Stepwise mutation of a nanobody against a DUF3601 protein

The starting design was a 114-residue nanobody (VHH) directed at a DUF3601 domain-containing protein from Bacillota, possibly one domain of it. All structures and binding outcomes here are computer predictions, not measurements.

Target: MTGPKKIGFWSDLKAENIGKQRGFLYNGHKYRVIKDFIDYDGTTHNKGEVWTFLAYSFNYYDNGLQWFITFDGDEEWSIPLFLDDMEQQDIDSHPEVYIEVYN

Starting nanobody: QVQLVETGGGLVQPGGSLRLSCTASGFPFGKFNMTWYRQAPGKQRELVAVILYDGSKANYTDSVRGRFTISRDNTKNMVYLQMNSLKPEDTAVYYCNVQGGRSWGQGTQVTVSS

Folding the sequences together gives this model.
């Protein structure tokens, strides 16, 4: 996981491969981790971690995925995933196993 | 295949300048945002700068803001990092990539030492 950066550091950039919605991840919605997972940087995201989803980037030429999130609305973080890794592909393909909508 | 080739690193004194270059291939370069990262010994790779696909906007990590400038030339498939007012803490291997990329070049070593 990379950051903190000023809010919008990644999520306000425009490109063909950046989006505000991916599967059940929607801009401005909150999510809670319900199963531990490890991201591409080796950061563990433990059960109970809560954040707001802002945007994603997906590079289809090398299967690089990033989720852009905020814990507090003031700072932005990138959760990097690599879809050639079977566990990280599973996180993207079946996100309901790892994260849930949080009120 | 995404391929990245970084050049322009070297040994420089504090307060000096270097210009890094990156040649990118294997993807439609002009449609993707580009990034510079760096990795110091014993540290995780950290983001330095990102530049929008058309070069119109860039964002920087706080420690380099005002000192480093990322730019791109879409006619040559190149991205650059102009590094001014270099400090010992800027010592690292520097890598370019497509934003969110998972294919890495060898990087180019920058050493800032008195």
């Amino acid at each position: 996981m990379t950051g903190p950066k000023k809010i919008g550091f990644w999520s306000d950039l425009k490109a063909e491969n950046i989006g505000k919605q991916r599967g059940f991840l929607y801009n401005g919605h909150k999510y809670r981790v319900i199963k531990d997972f490890i991201d591409y940087d080796g950061t563990t995201h433990n059960k109970g971690e809560v954040w707001t989803f802002l945007a994603y980037s997906f590079n289809y030429y090398d299967n690089g995925l990033q989720w852009f999130i905020t814990f507090d609305g003031d700072e932005e973080w990138s959760i990097p995933l690599f879809l050639d890794d079977m566990e990280q592909q599973d996180i993207d393909s079946h996100p309901e196993v790892y994260i849930e909508v949080y009120n | 295949q995404v391929q990245l080739v970084e050049t322009g690193g070297g040994l420089v004194q504090p307060g000096g300048s270097l210009r890094l270059s990156c040649t990118a291939s294997g993807f439609p370069f002009g449609k993707f945002n580009m990034t510079w990262y760096r990795q110091a010994p014993g540290k995780q790779r950290e983001l330095v700068a990102v530049i929008l696909y058309d070069g119109s906007k860039a964002n920087y990590t706080d420690s380099v803001r005002g000192r480093f400038t990322i730019s791109r030339d879409n006619t040559k498939n190149m991205v650059y990092l102009q590094m001014n007012s270099l400090k010992p803490e800027d010592t690292a291997v520097y890598y370019c990539n497509v934003q969110g990329g998972r294919s890495w070049g060898q990087g180019t070593q920058v050493t800032v030492s008195s």

With residues numbered sequentially along each chain, the binder's V2 and CDR1 residues F27, P28 and F32 gathered around target Y61. CDR2 lay along target F9 and L13 to A15. In CDR3, R102 rested against target Y40, G64 and F82 and hydrogen-bonded to the backbone of target L65 and L81. Each step mutated the baseline, the best design so far, which was replaced only by a predicted improvement.

The first step changed the binder by F27→L and R102→W, and a large predicted impairment followed. F27 had leaned on target Y61, and R102 had donated hydrogen bonds that tryptophan could hardly reproduce. The variant had no reliable pose, so its contacts could not be read.

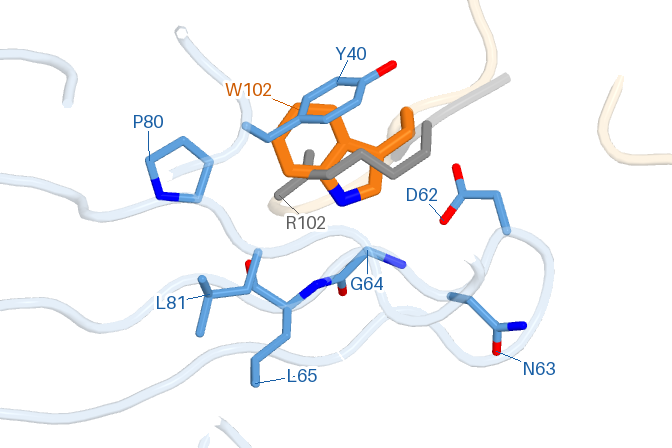
R102→W near target Y40, D62, L65 and L81, with the old side chain gray, the new one orange and target residues blue. These views use one predicted model apiece and draw its polar contacts as dashes; the text goes by what most predictions agree on, which may be fewer bonds.

With F27→N and Y53→R, binding would probably be severely compromised. The pair removed aromatic rings from target Y61 and from target K14 and A15, respectively. Again the model found no convincing placement, leaving the cause uncertain.

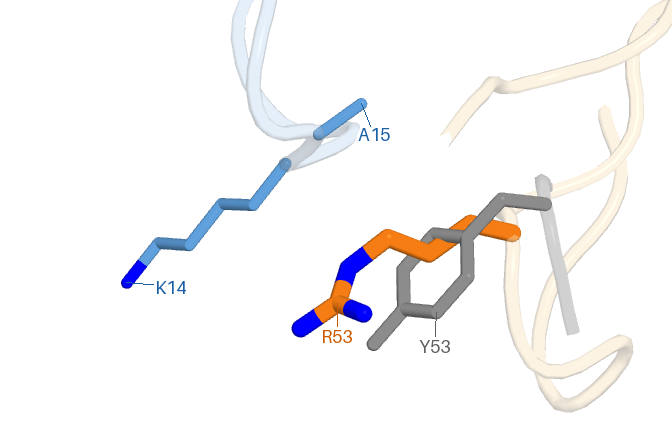
Y53→R beside target K14 and A15.

K31→V and V98→T were evaluated next, and the predicted verdict was a large loss. V31 still touched target E16, while T98 added hydrogen bonds to target N59 and Y61. These contacts did not explain the loss, although removing a positive charge beside E16 may have contributed.

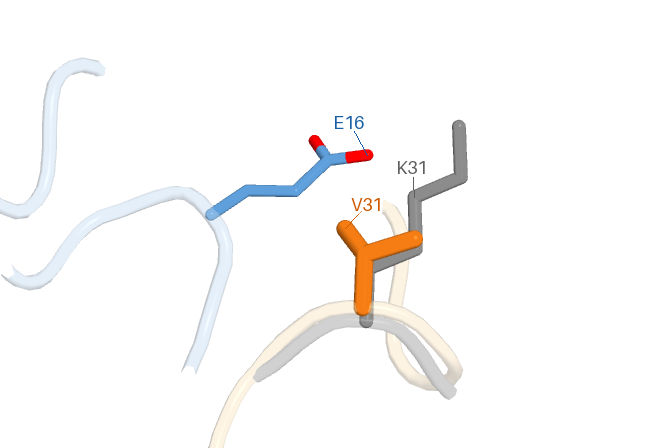
K31→V beside target E16.

The L52→A and G101→T variant performed far worse than the baseline in the model. Alanine shortened a side chain that had covered target L13 and K14, and threonine added bulk where glycine had only grazed target N59 and D62. No dependable pose emerged to distinguish the effects.

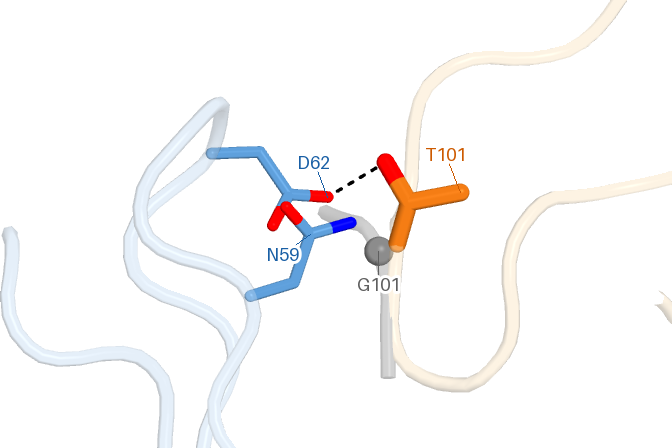
G101→T near target N59 and D62.

P28→Y and L52→Q brought a predicted enhancement and were carried forward. Q52 gave up leucine's contact with target L13 but hydrogen-bonded to the backbone of target K14, a plausible benefit of its amide. Y28 only brushed target Y60, whereas proline had rested on Y61. CDR3 also shifted, exchanging backbone hydrogen bonds to target Q66 and D62 for bonds to target N59.

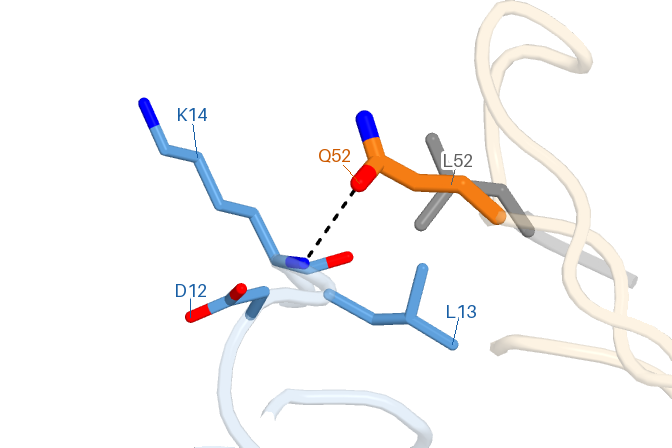
L52→Q alongside target D12, L13 and K14.

Q99→F with G100→T would probably leave binding about unchanged, and the baseline stood. F99 reached target W10, Q66, F68 and S78, while T100 hydrogen-bonded to target N59 and Q66. Why the additional contacts brought no benefit was unclear.

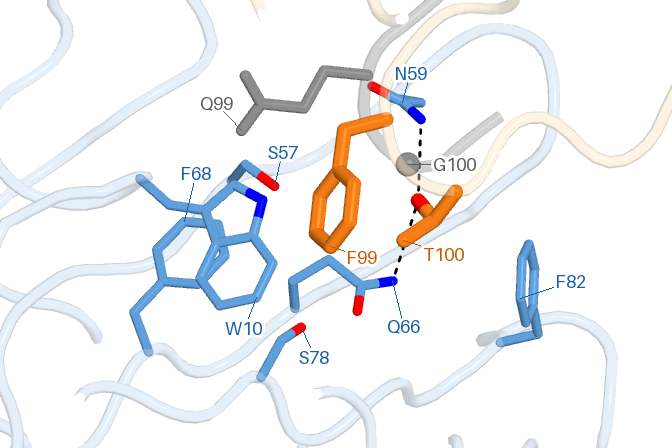
Q99→F and G100→T among target W10, N59, Q66 and F68.

For F32→Y and Q99→M, the computed verdict was a gain, and both entered the baseline. Y32 kept phenylalanine's contacts with target N17 and Y61, though not Y60. M99 retained glutamine's backbone bond to target N59 and settled against target W10, I18 and F68. A flexible, nonpolar chain plausibly suited this hydrophobic patch, although its effect was not isolated.

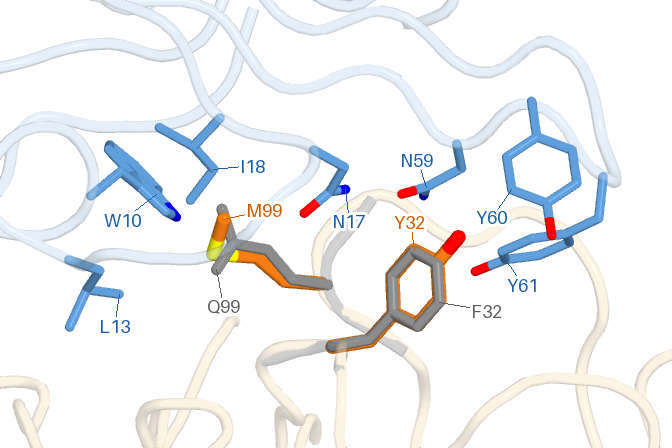
Q99→M and F32→Y with target W10, N17, I18 and Y61.

The Y53→I and G101→L variant was predicted to bind less well than the baseline. I53 retained target A15 but lost the tyrosine's contact with K14. L101 pressed against target D62, a poor partner for a hydrocarbon, and binder G100 lost a backbone bond to target Q66 that it had regained in the previous step.

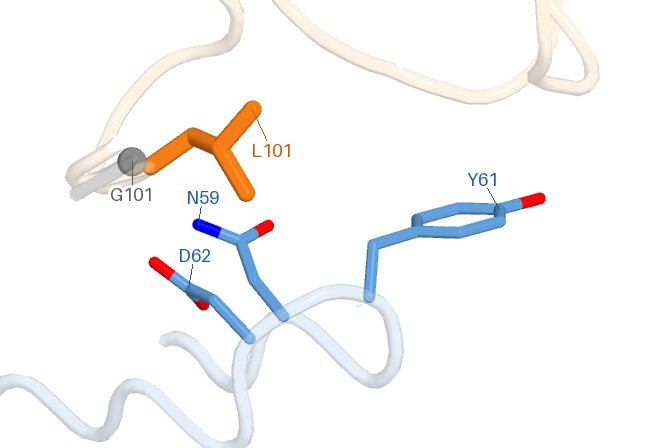
G101→L near target N59, Y61 and D62.

Introducing G100→M and R102→F led to a large predicted impairment. M100 reached target W10 and F68 but lost glycine's bond to Q66. F102 occupied the arginine's site by target Y40 and F82 without its hydrogen bond to the L81 backbone, suggesting that filling this site was not enough.

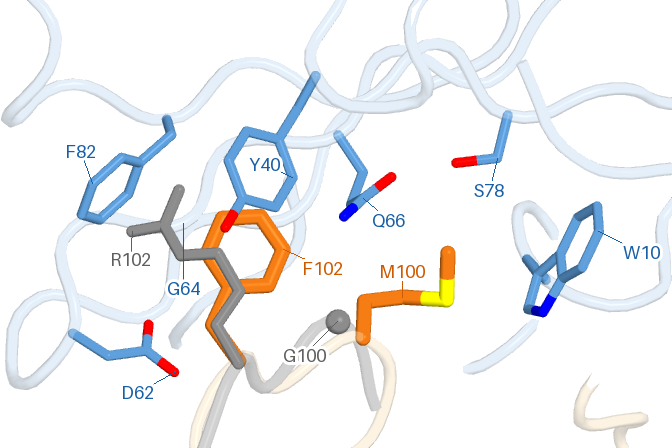
R102→F and G100→M with target W10, Y40, D62, Q66 and F82.

With F27→W and M99→L, binding would probably be weakened. W27 made only glancing contact with target Y61, where phenylalanine had sat firmly. L99 kept target W10 but lost I18, F68 and the backbone bond to N59, perhaps because branched leucine lacked methionine's reach.

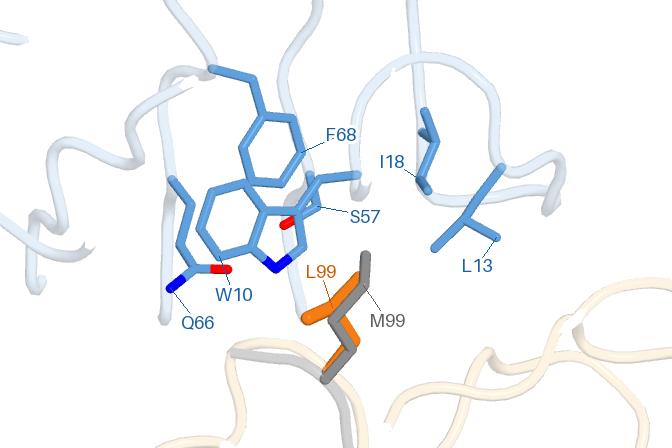
M99→L near target W10, I18 and F68.

G30→S and G100→S were assessed as a predicted gain and joined the baseline. Position 30 had no stable target contact before or after. Glycine 100 had bonded only through its backbone, whereas serine added side-chain hydrogen bonds to target S57 and Q66, making it the likelier contributor. Binder M99 also reached target L13 and binder Y28 bonded to target Y61, although backbone bonds to target N59 were lost.

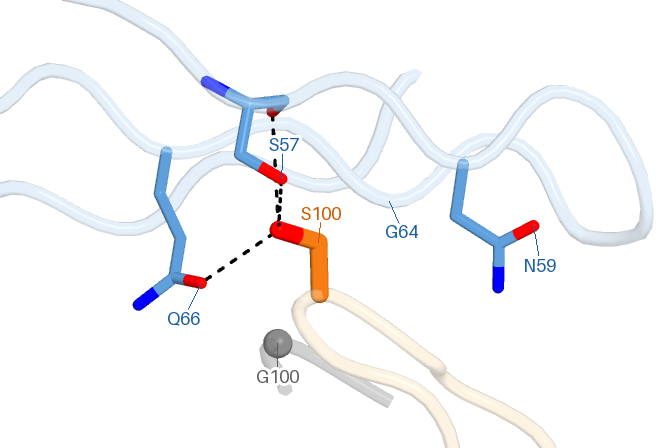
G100→S among target S57, N59, G64 and Q66.

In the model, the S100→L and R102→L variant fell far below the baseline. L100 traded serine's side-chain hydrogen bonds for contact with target W10 and F68. L102 preserved arginine's packing but not its bonds to the backbone of target L65 and L81. Both sites thus lost polar interactions that hydrocarbon contact apparently could not replace.

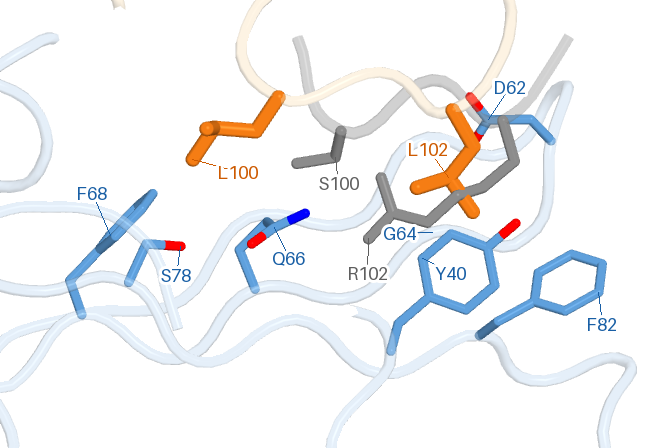
R102→L and S100→L with target Y40, D62, Q66, F68 and F82.

The binder was then changed by K31→R and S100→T, with a large impairment predicted. R31 preserved the salt bridge that lysine by now made with target E16. T100 still bonded to target S57, but lost its bonds to Q66 and engaged N59 instead. The extra methyl group may have displaced the loop, though threonine had been tolerated earlier alongside F99.

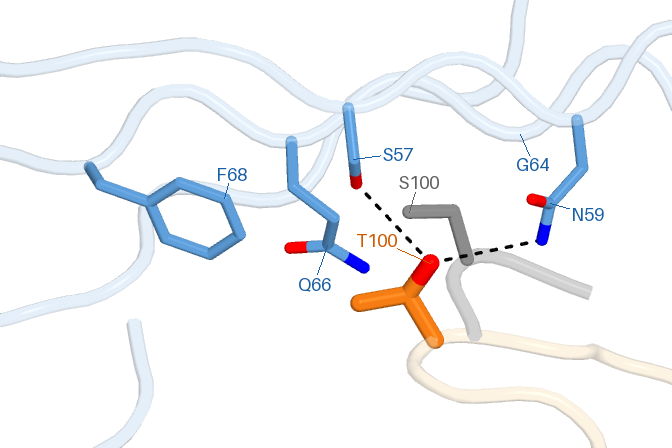
S100→T near target S57, N59 and Q66.

Y32→Q and Q52→D would be expected to compromise binding. Q32 left target N17 and Y61 to hydrogen-bond with E16, and binder K31 lost its salt bridge to that residue. D52 kept a bond to the target K14 backbone but packed against L13 instead of K14, so that bond alone did not protect the design.

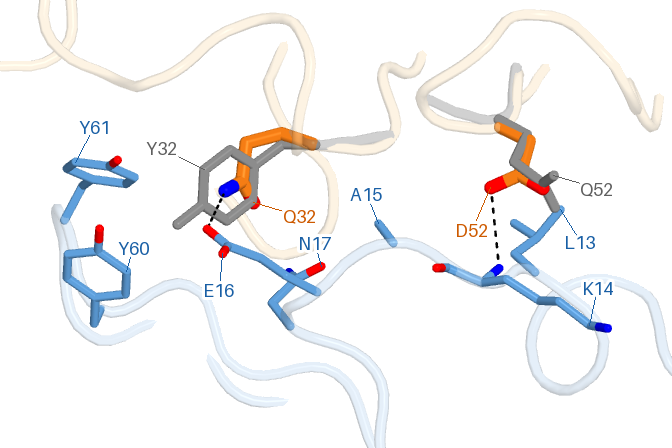
Q52→D and Y32→Q with target L13, K14, E16, N17 and Y61.

The predicted verdict on Y32→L and Q52→T was a large loss. L32 still touched target N17 and Y61, though without an aromatic ring. The shorter T52 lay against target L13 and lost glutamine's bond to the K14 backbone. Binder S100 also lost its bond to the target S57 backbone.

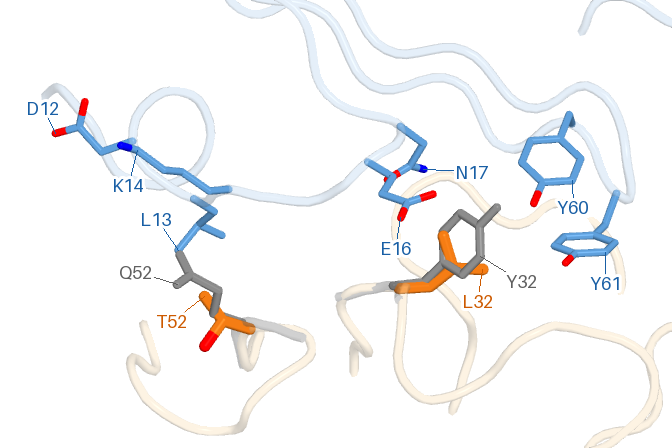
Y32→L and Q52→T with target L13, K14, N17 and Y61.

The Y32→S and S103→Y variant fared far worse than the baseline in the prediction. S32 lost target N17 and scarcely reached Y61. Y103 lay against target D62 without serine's hydrogen bonds, and binder R102 lost contact with target Y40 and G64. Both CDR1 and CDR3 therefore appeared less well seated.

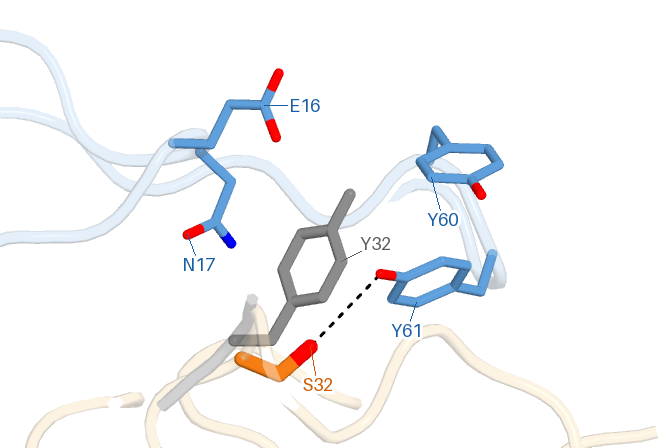
Y32→S near target E16, N17, Y60 and Y61.

G26→W and S100→M produced a predicted impairment. W26 leaned on target Y61, which glycine had only skimmed, but binder F27 and Y28 lost their contacts with it. M100 abandoned the hydrogen bonds to target S57 and Q66 and lay against W10 and F68, again replacing polar contacts with nonpolar ones.

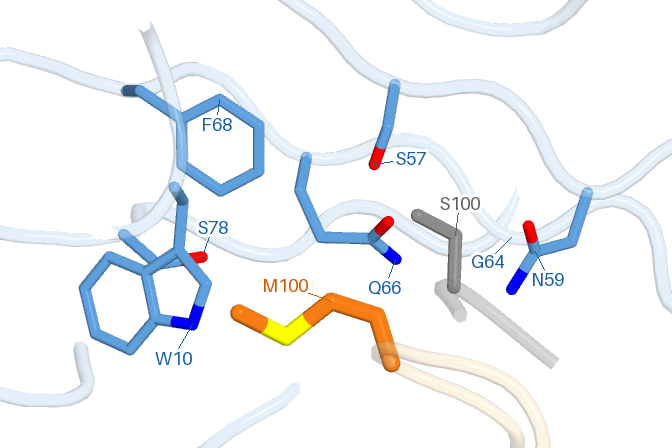
S100→M among target W10, S57, Q66 and F68.

With Y28→P and S100→L, binding would probably be greatly weakened. Proline, which has no backbone NH, lost the tyrosine's backbone bond to target Y61. L100 shed all of serine's hydrogen bonds, and binder M99 lost target L13 and I18, possibly because leucine competed for the same hydrophobic patch. A new salt bridge from binder R102 to target D84 did not compensate.

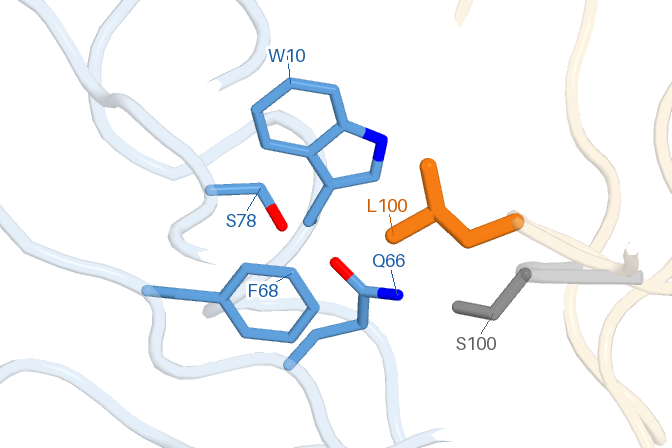
S100→L near target W10, Q66, F68 and S78, with the earlier binder superimposed on the new pose.

The best design overall carried P28→Y, G30→S, F32→Y, L52→Q, Q99→M and G100→S. Its interface was modelled with confidence, and it was predicted to bind far better than the starting design.

Final nanobody: QVQLVETGGGLVQPGGSLRLSCTASGFYFSKYNMTWYRQAPGKQRELVAVIQYDGSKANYTDSVRGRFTISRDNTKNMVYLQMNSLKPEDTAVYYCNVMSGRSWGQGTQVTVSS

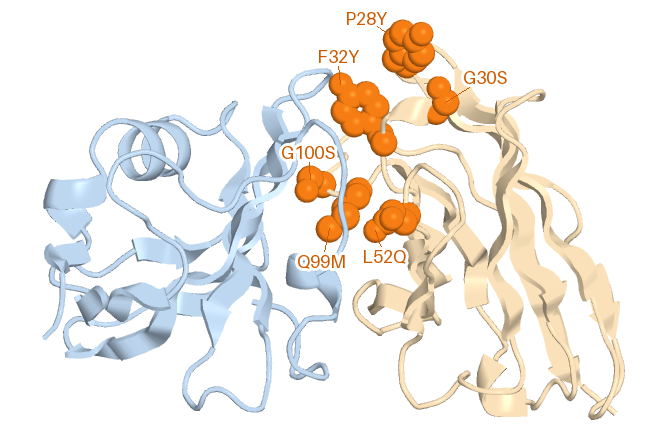
The final complex, with the target pale blue, the binder pale orange and side chains that differ from the start as orange spheres.

Because mutations came in pairs, preferences at single positions remain inferences. In CDR3, the predictions favored flexible, hydrophobic methionine at 99 against target W10, L13, I18 and F68, and small, polar serine at 100 for target S57 and Q66. They also favored glycine at 101, arginine at 102 to bond with the backbone of target L65 and L81, and serine at 103 for target D62. In CDR1, they favored aromatic F27 and Y32 around target Y61, a backbone bond to it from Y28, and lysine at 31 opposite target E16. In CDR2, they favored glutamine at 52 and tyrosine at 53 along target K14 and A15, while the unvaried binder L47, V50 and N59 held target F9.

The predictions argued against large hydrophobic residues at 100, replacing R102, adding bulk at 101 or 103, and removing the rings at 27, 32 or 53. Added nonpolar contact was favored on the target's hydrophobic patch only when the neighboring CDR3 hydrogen bonds survived.